User: A tyrosine stands on a helix of this target, a putative zinc-binding protein from Colwelliaceae, among small alanines and serines. How do substitutions change a 63-residue minibinder that sits against it?
Target: MKNNKPLVFSCSGCSHLATMANDIALTLDSDGIAEMSCISWLMAASDEKIKAKCLGRKVILIEGCGDSCSQDCLIKAGVNIDAHFNISDLGFIARSASDGSLQENSIAMAHVYAELSRLGLSTT
Starting binder: SPANYSPEERERARAEARRLLEEVERRGLEPELVEELREFVEEVPSIDAYRWVARLARAILAQ

A model of the two together, with the target as the first chain:
């Protein structure tokens, strides 16, 4: 049953930080920790549909850099964001998508797992 | 709400992650990442995290 899992939304950009954010969201979905919702759906859906989708569910938002489109959609719909990650806060500098590294991706993923554990949003 | 696993299942997953990180270290692969992940495995009480570390370690060893 996916109805009591958190929902996770990610960033829509093209930088390697946006790619990292998407990869983390996909990993959370693949691991059964969260249900990844389509970013194009979020951008197109009415406030009422967004609120109904998120009703009774925890919400995770993972952003790569300064693009706030996903955050803006959620806030406009009156949705609380229970865990908000900005990958650039880890000190990584935005580069082209082809410049990502195993070390950066792994550090970012570990940070997300640690914080979700602290917030009670992952399996202990 | 997080899913519940038995403490035994969690500790088995932690031990497997630890074992795989030791093998990565023994082969001289990714020494700085291994150091960080070893600390992470000991500090974060999450079976999902341990399973992720194990997958990552296996991928490194397969290269």
């Amino acid at each position: 049953m996916k109805n009591n899992k958190p929902l996770v939304f990610s960033c829509s950009g093209c930088s390697h930080l946006a790619t990292m954010a998407n990869d983390i969201a996909l990993t959370l979905d693949s691991d059964g920790i969260a249900e990844m919702s389509c970013i194009s759906w979020l951008m197109a859906a009415s406030d009422e549909k967004i609120k109904a989708k998120c009703l009774g569910r925890k919400v995770i938002l993972i952003e790569g850099c300064g693009d706030s489109c996903s955050q803006d959609c959620l806030i406009k719909a009156g949705v609380n964001i229970d865990a908000h990650f900005n990958i650039s806060d880890l000190g990584f500098i935005a580069r082209s998508a082809s410049d990502g590294s195993l070390q950066e991706n792994s550090i970012a993923m570990a940070h997300v797992y640690a914080e979700l554990s602290r917030l009670g949003l992952s399996t202990t | 709400s997080p899913a519940n696993y038995s403490p035994e299942e969690r500790e088995r997953a932690r031990a497997e992650a630890r074992r795989l990180l030791e093998e990565v270290e023994r082969r001289g692969l990714e020494p700085e990442l291994v150091e960080e992940l070893r600390e992470f495995v000991e500090e974060v009480p999450s079976i999902d995290a341990y399973r992720w570390v194990a997958r990552l370690a296996r991928a490194i060893l397969a290269q």

Model: That tyrosine is the target's Y113, contacted by the binder's F40, D48, A49 and W52. Structures and binding changes here all come from a model's predictions of each variant's interface, not from measurement. Each trial is compared with the running best, initially the starting binder.

User: What does V44A do to the binder?

Model: It is expected to hurt. V44, in a binder loop, rests against the target's A114, and with alanine the model cannot place the binder reliably. Valine's extra methyl groups probably help it reach such a small partner.

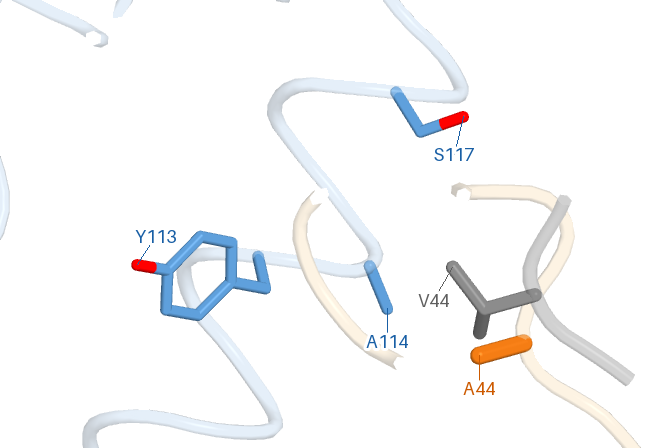
V44A near the target's Y113, A114 and S117, with the old side chain gray, the new one orange and target residues blue. The close-ups each come from a single predicted structure, whose polar contacts are dashed; the discussion ignores those that don't recur across predictions.

User: How about A3Q?

Model: This is a predicted gain, and Q3 enters the running best. A3, in the binder's opening loop, only grazes the target's T123, and glutamine makes no consistent target contact here. The contacts don't explain the improvement.

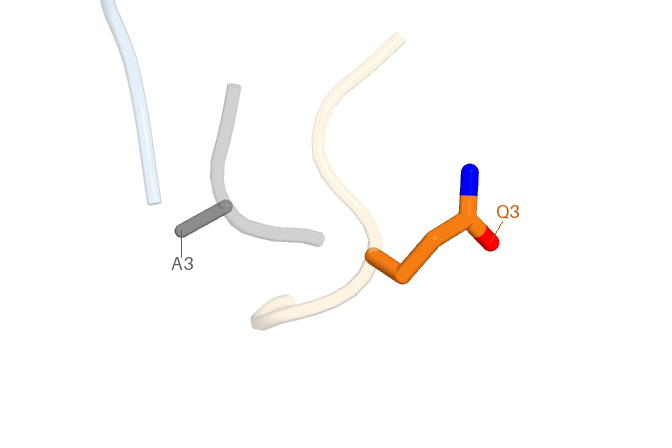
A3Q, with the old binder laid onto the new pose and no target residue near enough to draw.

User: What happens with I60K?

Model: It is expected to reduce affinity sharply. I60, on the binder's third helix, lies against the target's L102, while the lysine variant has no dependable placement. A charged, flexible side chain is likely a poor replacement in a pairing of two hydrophobic residues.

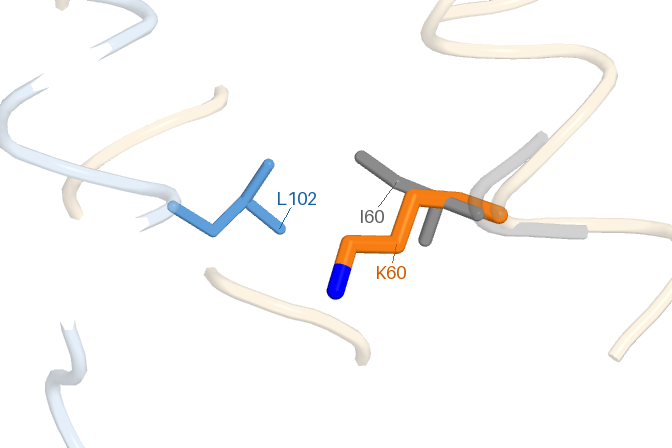
I60K beside the target's L102, with the variant overlaid on the earlier pose.

User: And E36A?

Model: The result is a predicted loss. From the binder's second helix, E36 leans on the target's I107, which alanine hardly reaches. Glutamate has a nonpolar stem beneath its charge, and that stem may be what covers the isoleucine.

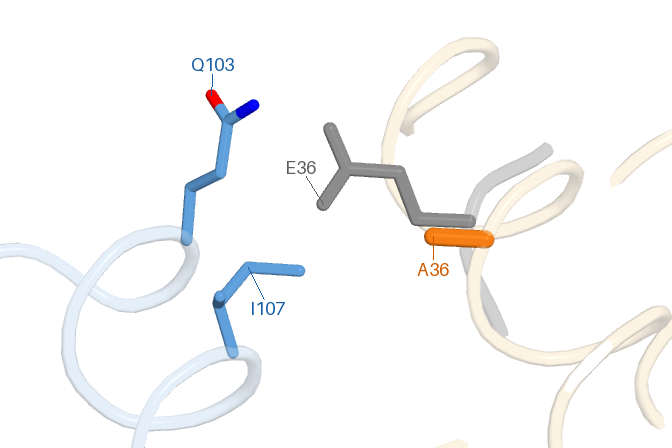
E36A near the target's Q103 and I107.

User: How does E30D fare?

Model: It is expected to hurt a great deal. Both acids only brush the target's L102 from a binder loop, and the binder's L33 even picks up a contact with that leucine. The charge is the same and the side chain just one carbon shorter, so the contacts leave the drop unexplained.

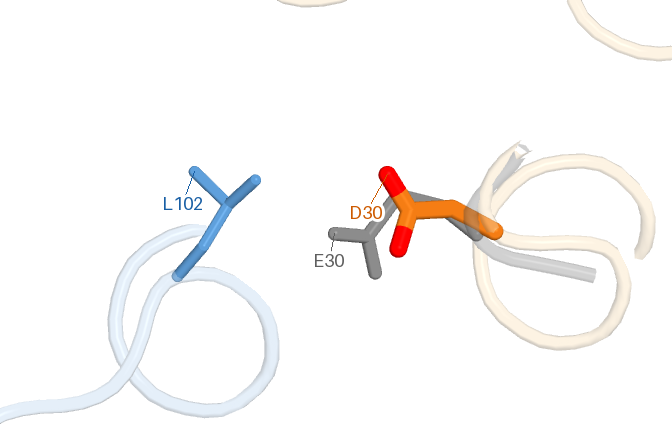
E30D next to the target's L102.

User: What comes of P45K?

Model: It is expected to reduce affinity. The loop proline makes only glancing contact with the target's S117, whereas K45 hydrogen-bonds to it through the backbone, and the binder's E30 and L33 settle against the target's L102. These additions don't account for a loss. Perhaps proline's rigidity helps shape the loop leading into the third helix.

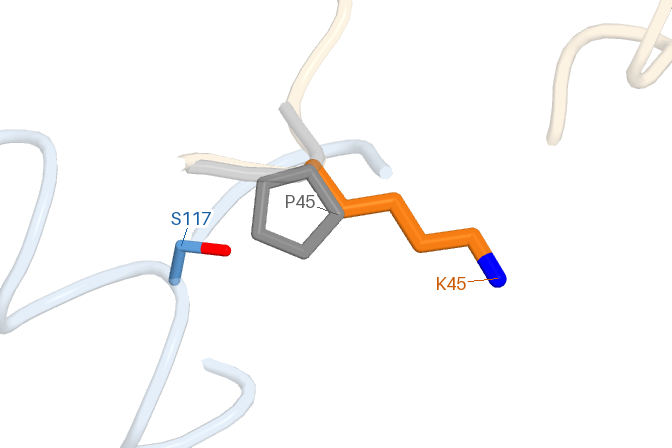
P45K alongside the target's S117.

User: What about R55H?

Model: That brings a large predicted loss. R55, on the binder's third helix, forms a salt bridge with the target's D31, and with histidine the modelled arrangement becomes uncertain. Histidine is shorter and mostly neutral, so it probably supplies neither the reach nor the charge this pairing needs.

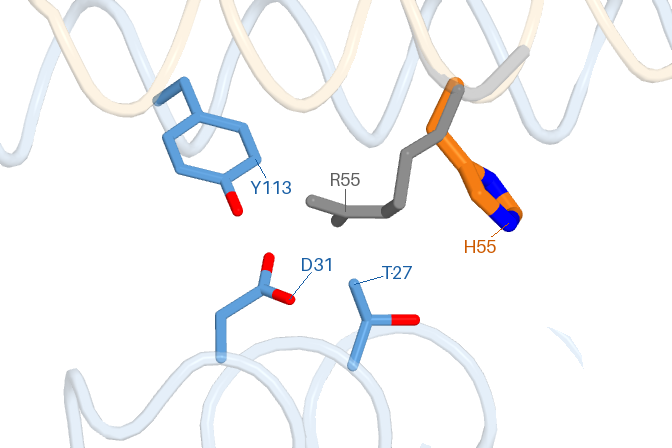
R55H near the target's T27, D31 and Y113, with the variant superimposed on the earlier pose.

User: Where does F40K lead?

Model: It is expected to hurt badly. F40, on the binder's second helix, spreads its ring across the target's A110, Y113 and A114, and the lysine variant finds no convincing position. Small alanines leave room for a flat hydrophobic ring, but presumably offer nothing to offset a buried charge.

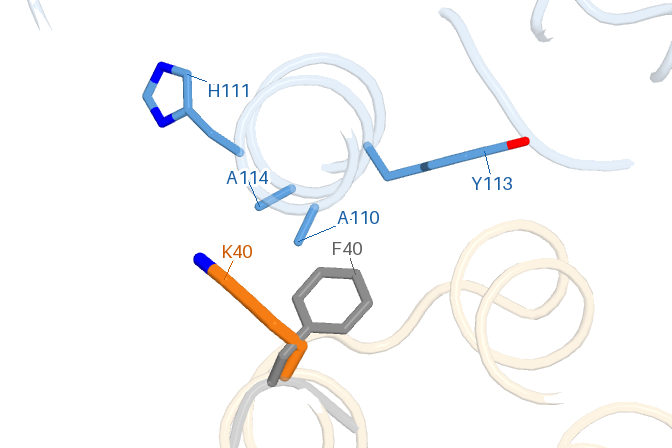
F40K by the target's A110, H111, Y113 and A114, with the variant laid onto the earlier pose.

User: And F40Y, at the same position?

Model: This too is a large predicted loss, with no trustworthy placement. Tyrosine keeps the ring that meets the target's A110, Y113 and A114, adding only a hydroxyl. That suggests the spot lacks either the space or a hydrogen-bond partner for a polar tip.

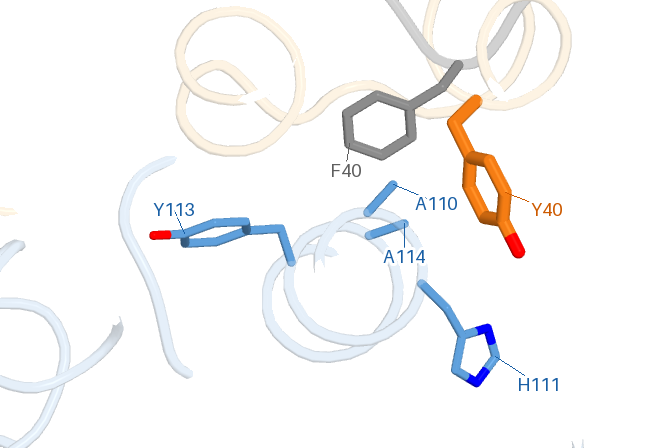
F40Y near the target's A110, H111, Y113 and A114.

User: What do D48E and L56Y do together?

Model: The pair is expected to reduce affinity greatly. Both sit on the binder's third helix. D48 contacts the target's I33, Y113 and T123 and hydrogen-bonds to the T123 backbone, while L56 skims the target's L102 and S106. The model cannot settle on a complex for this variant, and the trial doesn't separate a longer acid from a bulkier ring as the cause.

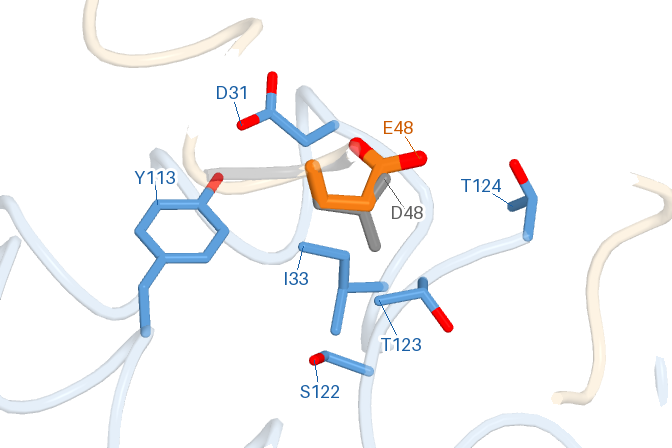
D48E among the target's D31, I33, Y113 and T123, with the variant overlaid on the earlier pose.

User: Suppose D48E comes with E36F instead?

Model: That is a large predicted gain, and both join Q3 in the running best. Where E36 meets only the target's I107, F36 also covers A110, plausibly a better match for that nonpolar surface. E48 keeps the target's I33 and T123, hydrogen-bonding to the latter, but exchanges Y113 for D31. Neither substitution can take the credit alone. Since E48 is acceptable here, L56Y becomes the likelier problem in the previous trial, though F36 could be masking a cost.

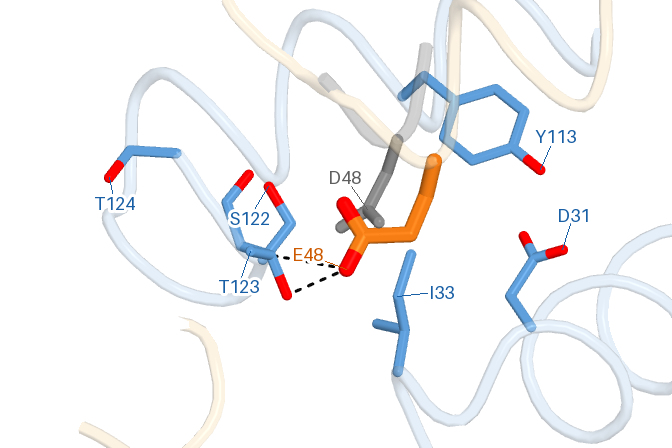
D48E near the target's D31, I33, Y113 and T123.

User: How do P45N and L56F turn out?

Model: Together they are expected to hurt severely. In the running best, P45 lightly touches the target's S117, T123 and T124, and L56 grazes its L102 and S106. The variant has no reliable placement. A loosened loop or a crowding ring could be responsible, and both positions have already featured in losses.

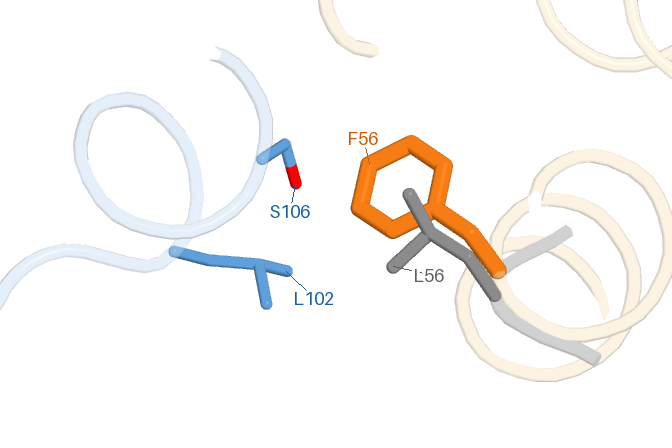
L56F beside the target's L102 and S106.

User: What is the effect of F36I?

Model: It is expected to reduce affinity substantially. Isoleucine holds on to the target's I107 but loses A110, and a new hydrogen bond from the binder's E32 to the target's Q103 doesn't compensate. Hydrophobicity alone seems insufficient: of the residues tried here, only phenylalanine spans both partners.

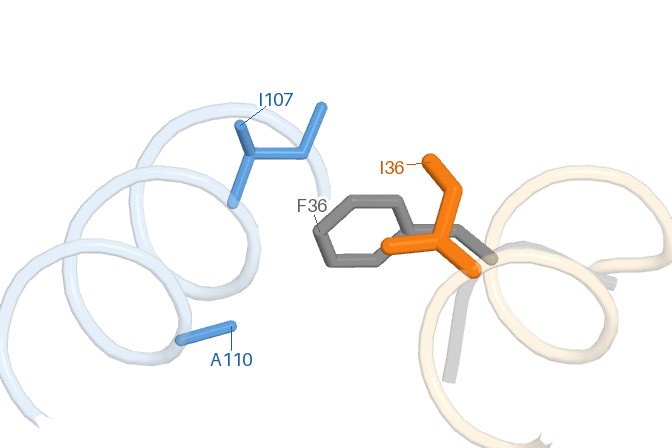
F36I against the target's I107 and A110.

User: What about Y5W with F40N?

Model: The combination gives a large predicted loss. Y5, in the binder's opening loop, rests on the target's T123, and F40 on its A110 and Y113. With both replaced, the binder's position is in doubt. Small, polar asparagine is the natural suspect given the other results at position 40, but tryptophan's part remains unknown.

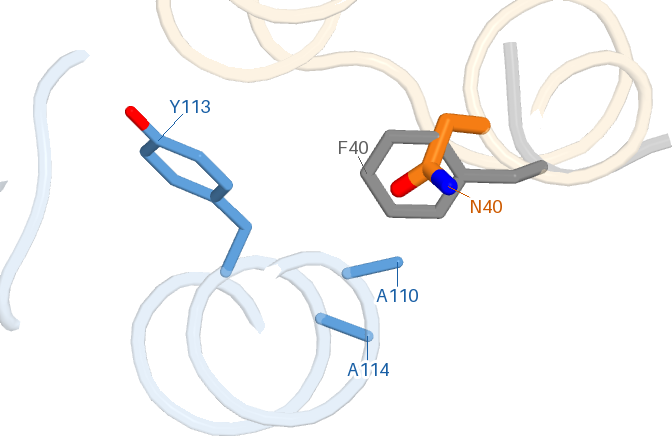
F40N near the target's A110, Y113 and A114, with the variant superimposed on the earlier pose.

User: How does E48H compare?

Model: It is expected to enhance affinity, so the running best now carries Q3, F36 and H48. Histidine stays against the target's D31 and I33 while giving up the contact and hydrogen bond with T123. Removing a negative charge from beside D31 may be worth more than that bond.

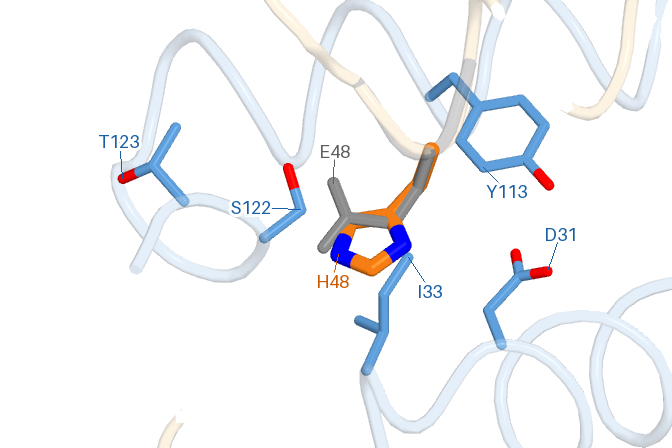
E48H among the target's D31, I33, Y113 and T123.

User: What does F40D do?

Model: It is expected to hurt considerably. Aspartate leaves the target's A110 and Y113 for A114 and lands near the like charge of its E115. The binder shifts: L33 moves from the target's S106 to I107, F36 moves from I107 to H111, V44 meets R118, and E30 loses L102. The ring at position 40 may help hold the binder in register along the target helix.

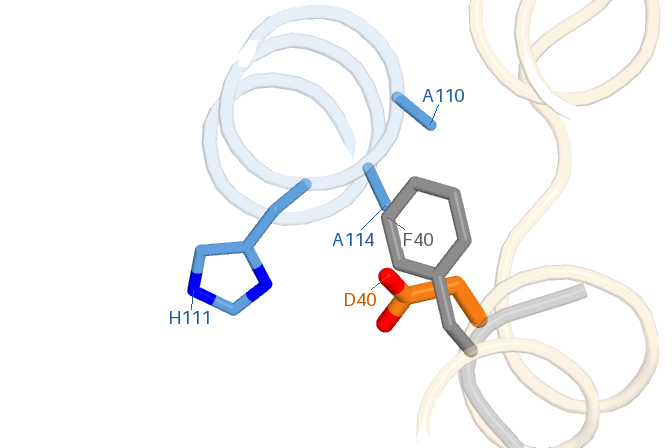
F40D near the target's A110, H111 and A114, with the old binder laid onto the new pose.

User: And F40T with A49F?

Model: They produce a large predicted loss. T40 retains only the target's A110, while F49, on the third helix, adds A110 to alanine's contact with Y113. The binder's F36, V44 and P45 gain contacts with the target's S106, Y113 and S117 respectively, but E30 loses L102, L33 loses S106 and H48 loses D31. A ring at 49 apparently cannot stand in for one at 40, though either substitution could be doing harm.

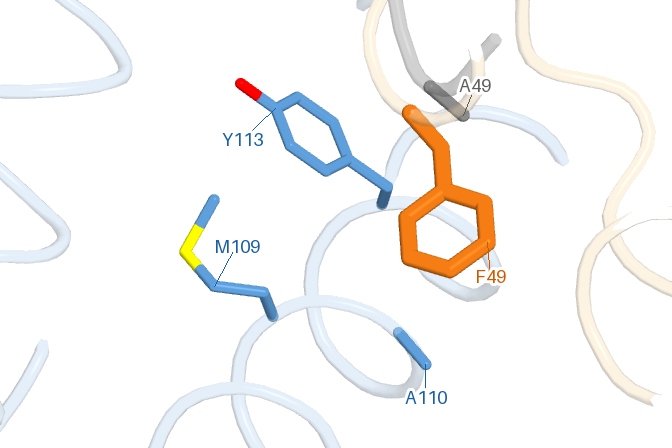
A49F by the target's M109, A110 and Y113.

User: What happens with E32L?

Model: Predicted binding is about the same, and the running best keeps E32. Either side chain only skims the target's Q103 from the second helix, which may be why trading a charge for a hydrophobic group matters so little.

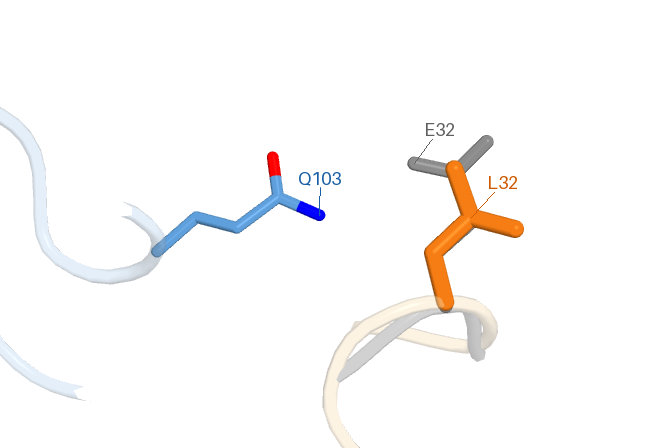
E32L next to the target's Q103.

User: Which design comes out best overall?

Model: The one with A3Q, E36F and D48H relative to the start. It shows a large predicted gain and a confidently modelled interface, in which Q3 now rests on the target's T124.
Final binder: SPQNYSPEERERARAEARRLLEEVERRGLEPELVEFLREFVEEVPSIHAYRWVARLARAILAQ

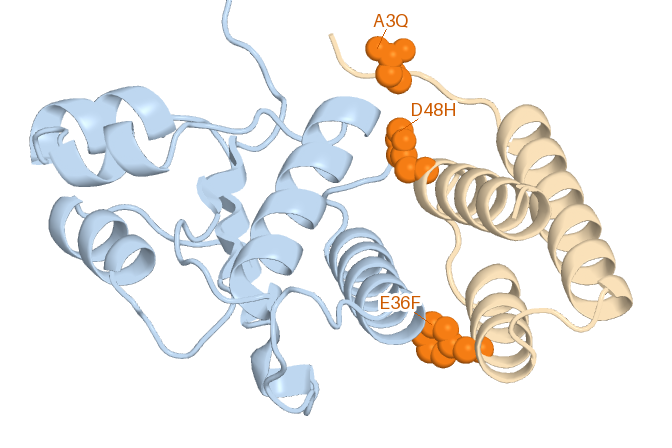
The final complex, with the target pale blue, the binder pale orange and side chains that differ from the start as orange spheres.

User: So what does this target want from a binder?

Model: The predictions favor hydrophobic cover along the target helix bearing Y113. The binder's F36 spans I107 and A110, and F40 lies on A110 and Y113, with every replacement tried at 40 faring much worse. W52 covers S106, M109, A110 and Y113, though it is never varied. At the ends of this patch, V44 suits the target's A114 and I60 its L102.

Around the target's D31, they favor arginine at binder position 55 for the salt bridge, and histidine over glutamate at 48. They also favor Q3, E30 and P45 for reasons the contacts don't reveal, while position 32 accepts either glutamate or leucine.

They argue against charged or polar groups at 40, lysine at 60, and shorter side chains at 30, 36, 44 and 55. Aromatic rings at 49 and 56 also look risky, although they appear only in paired substitutions.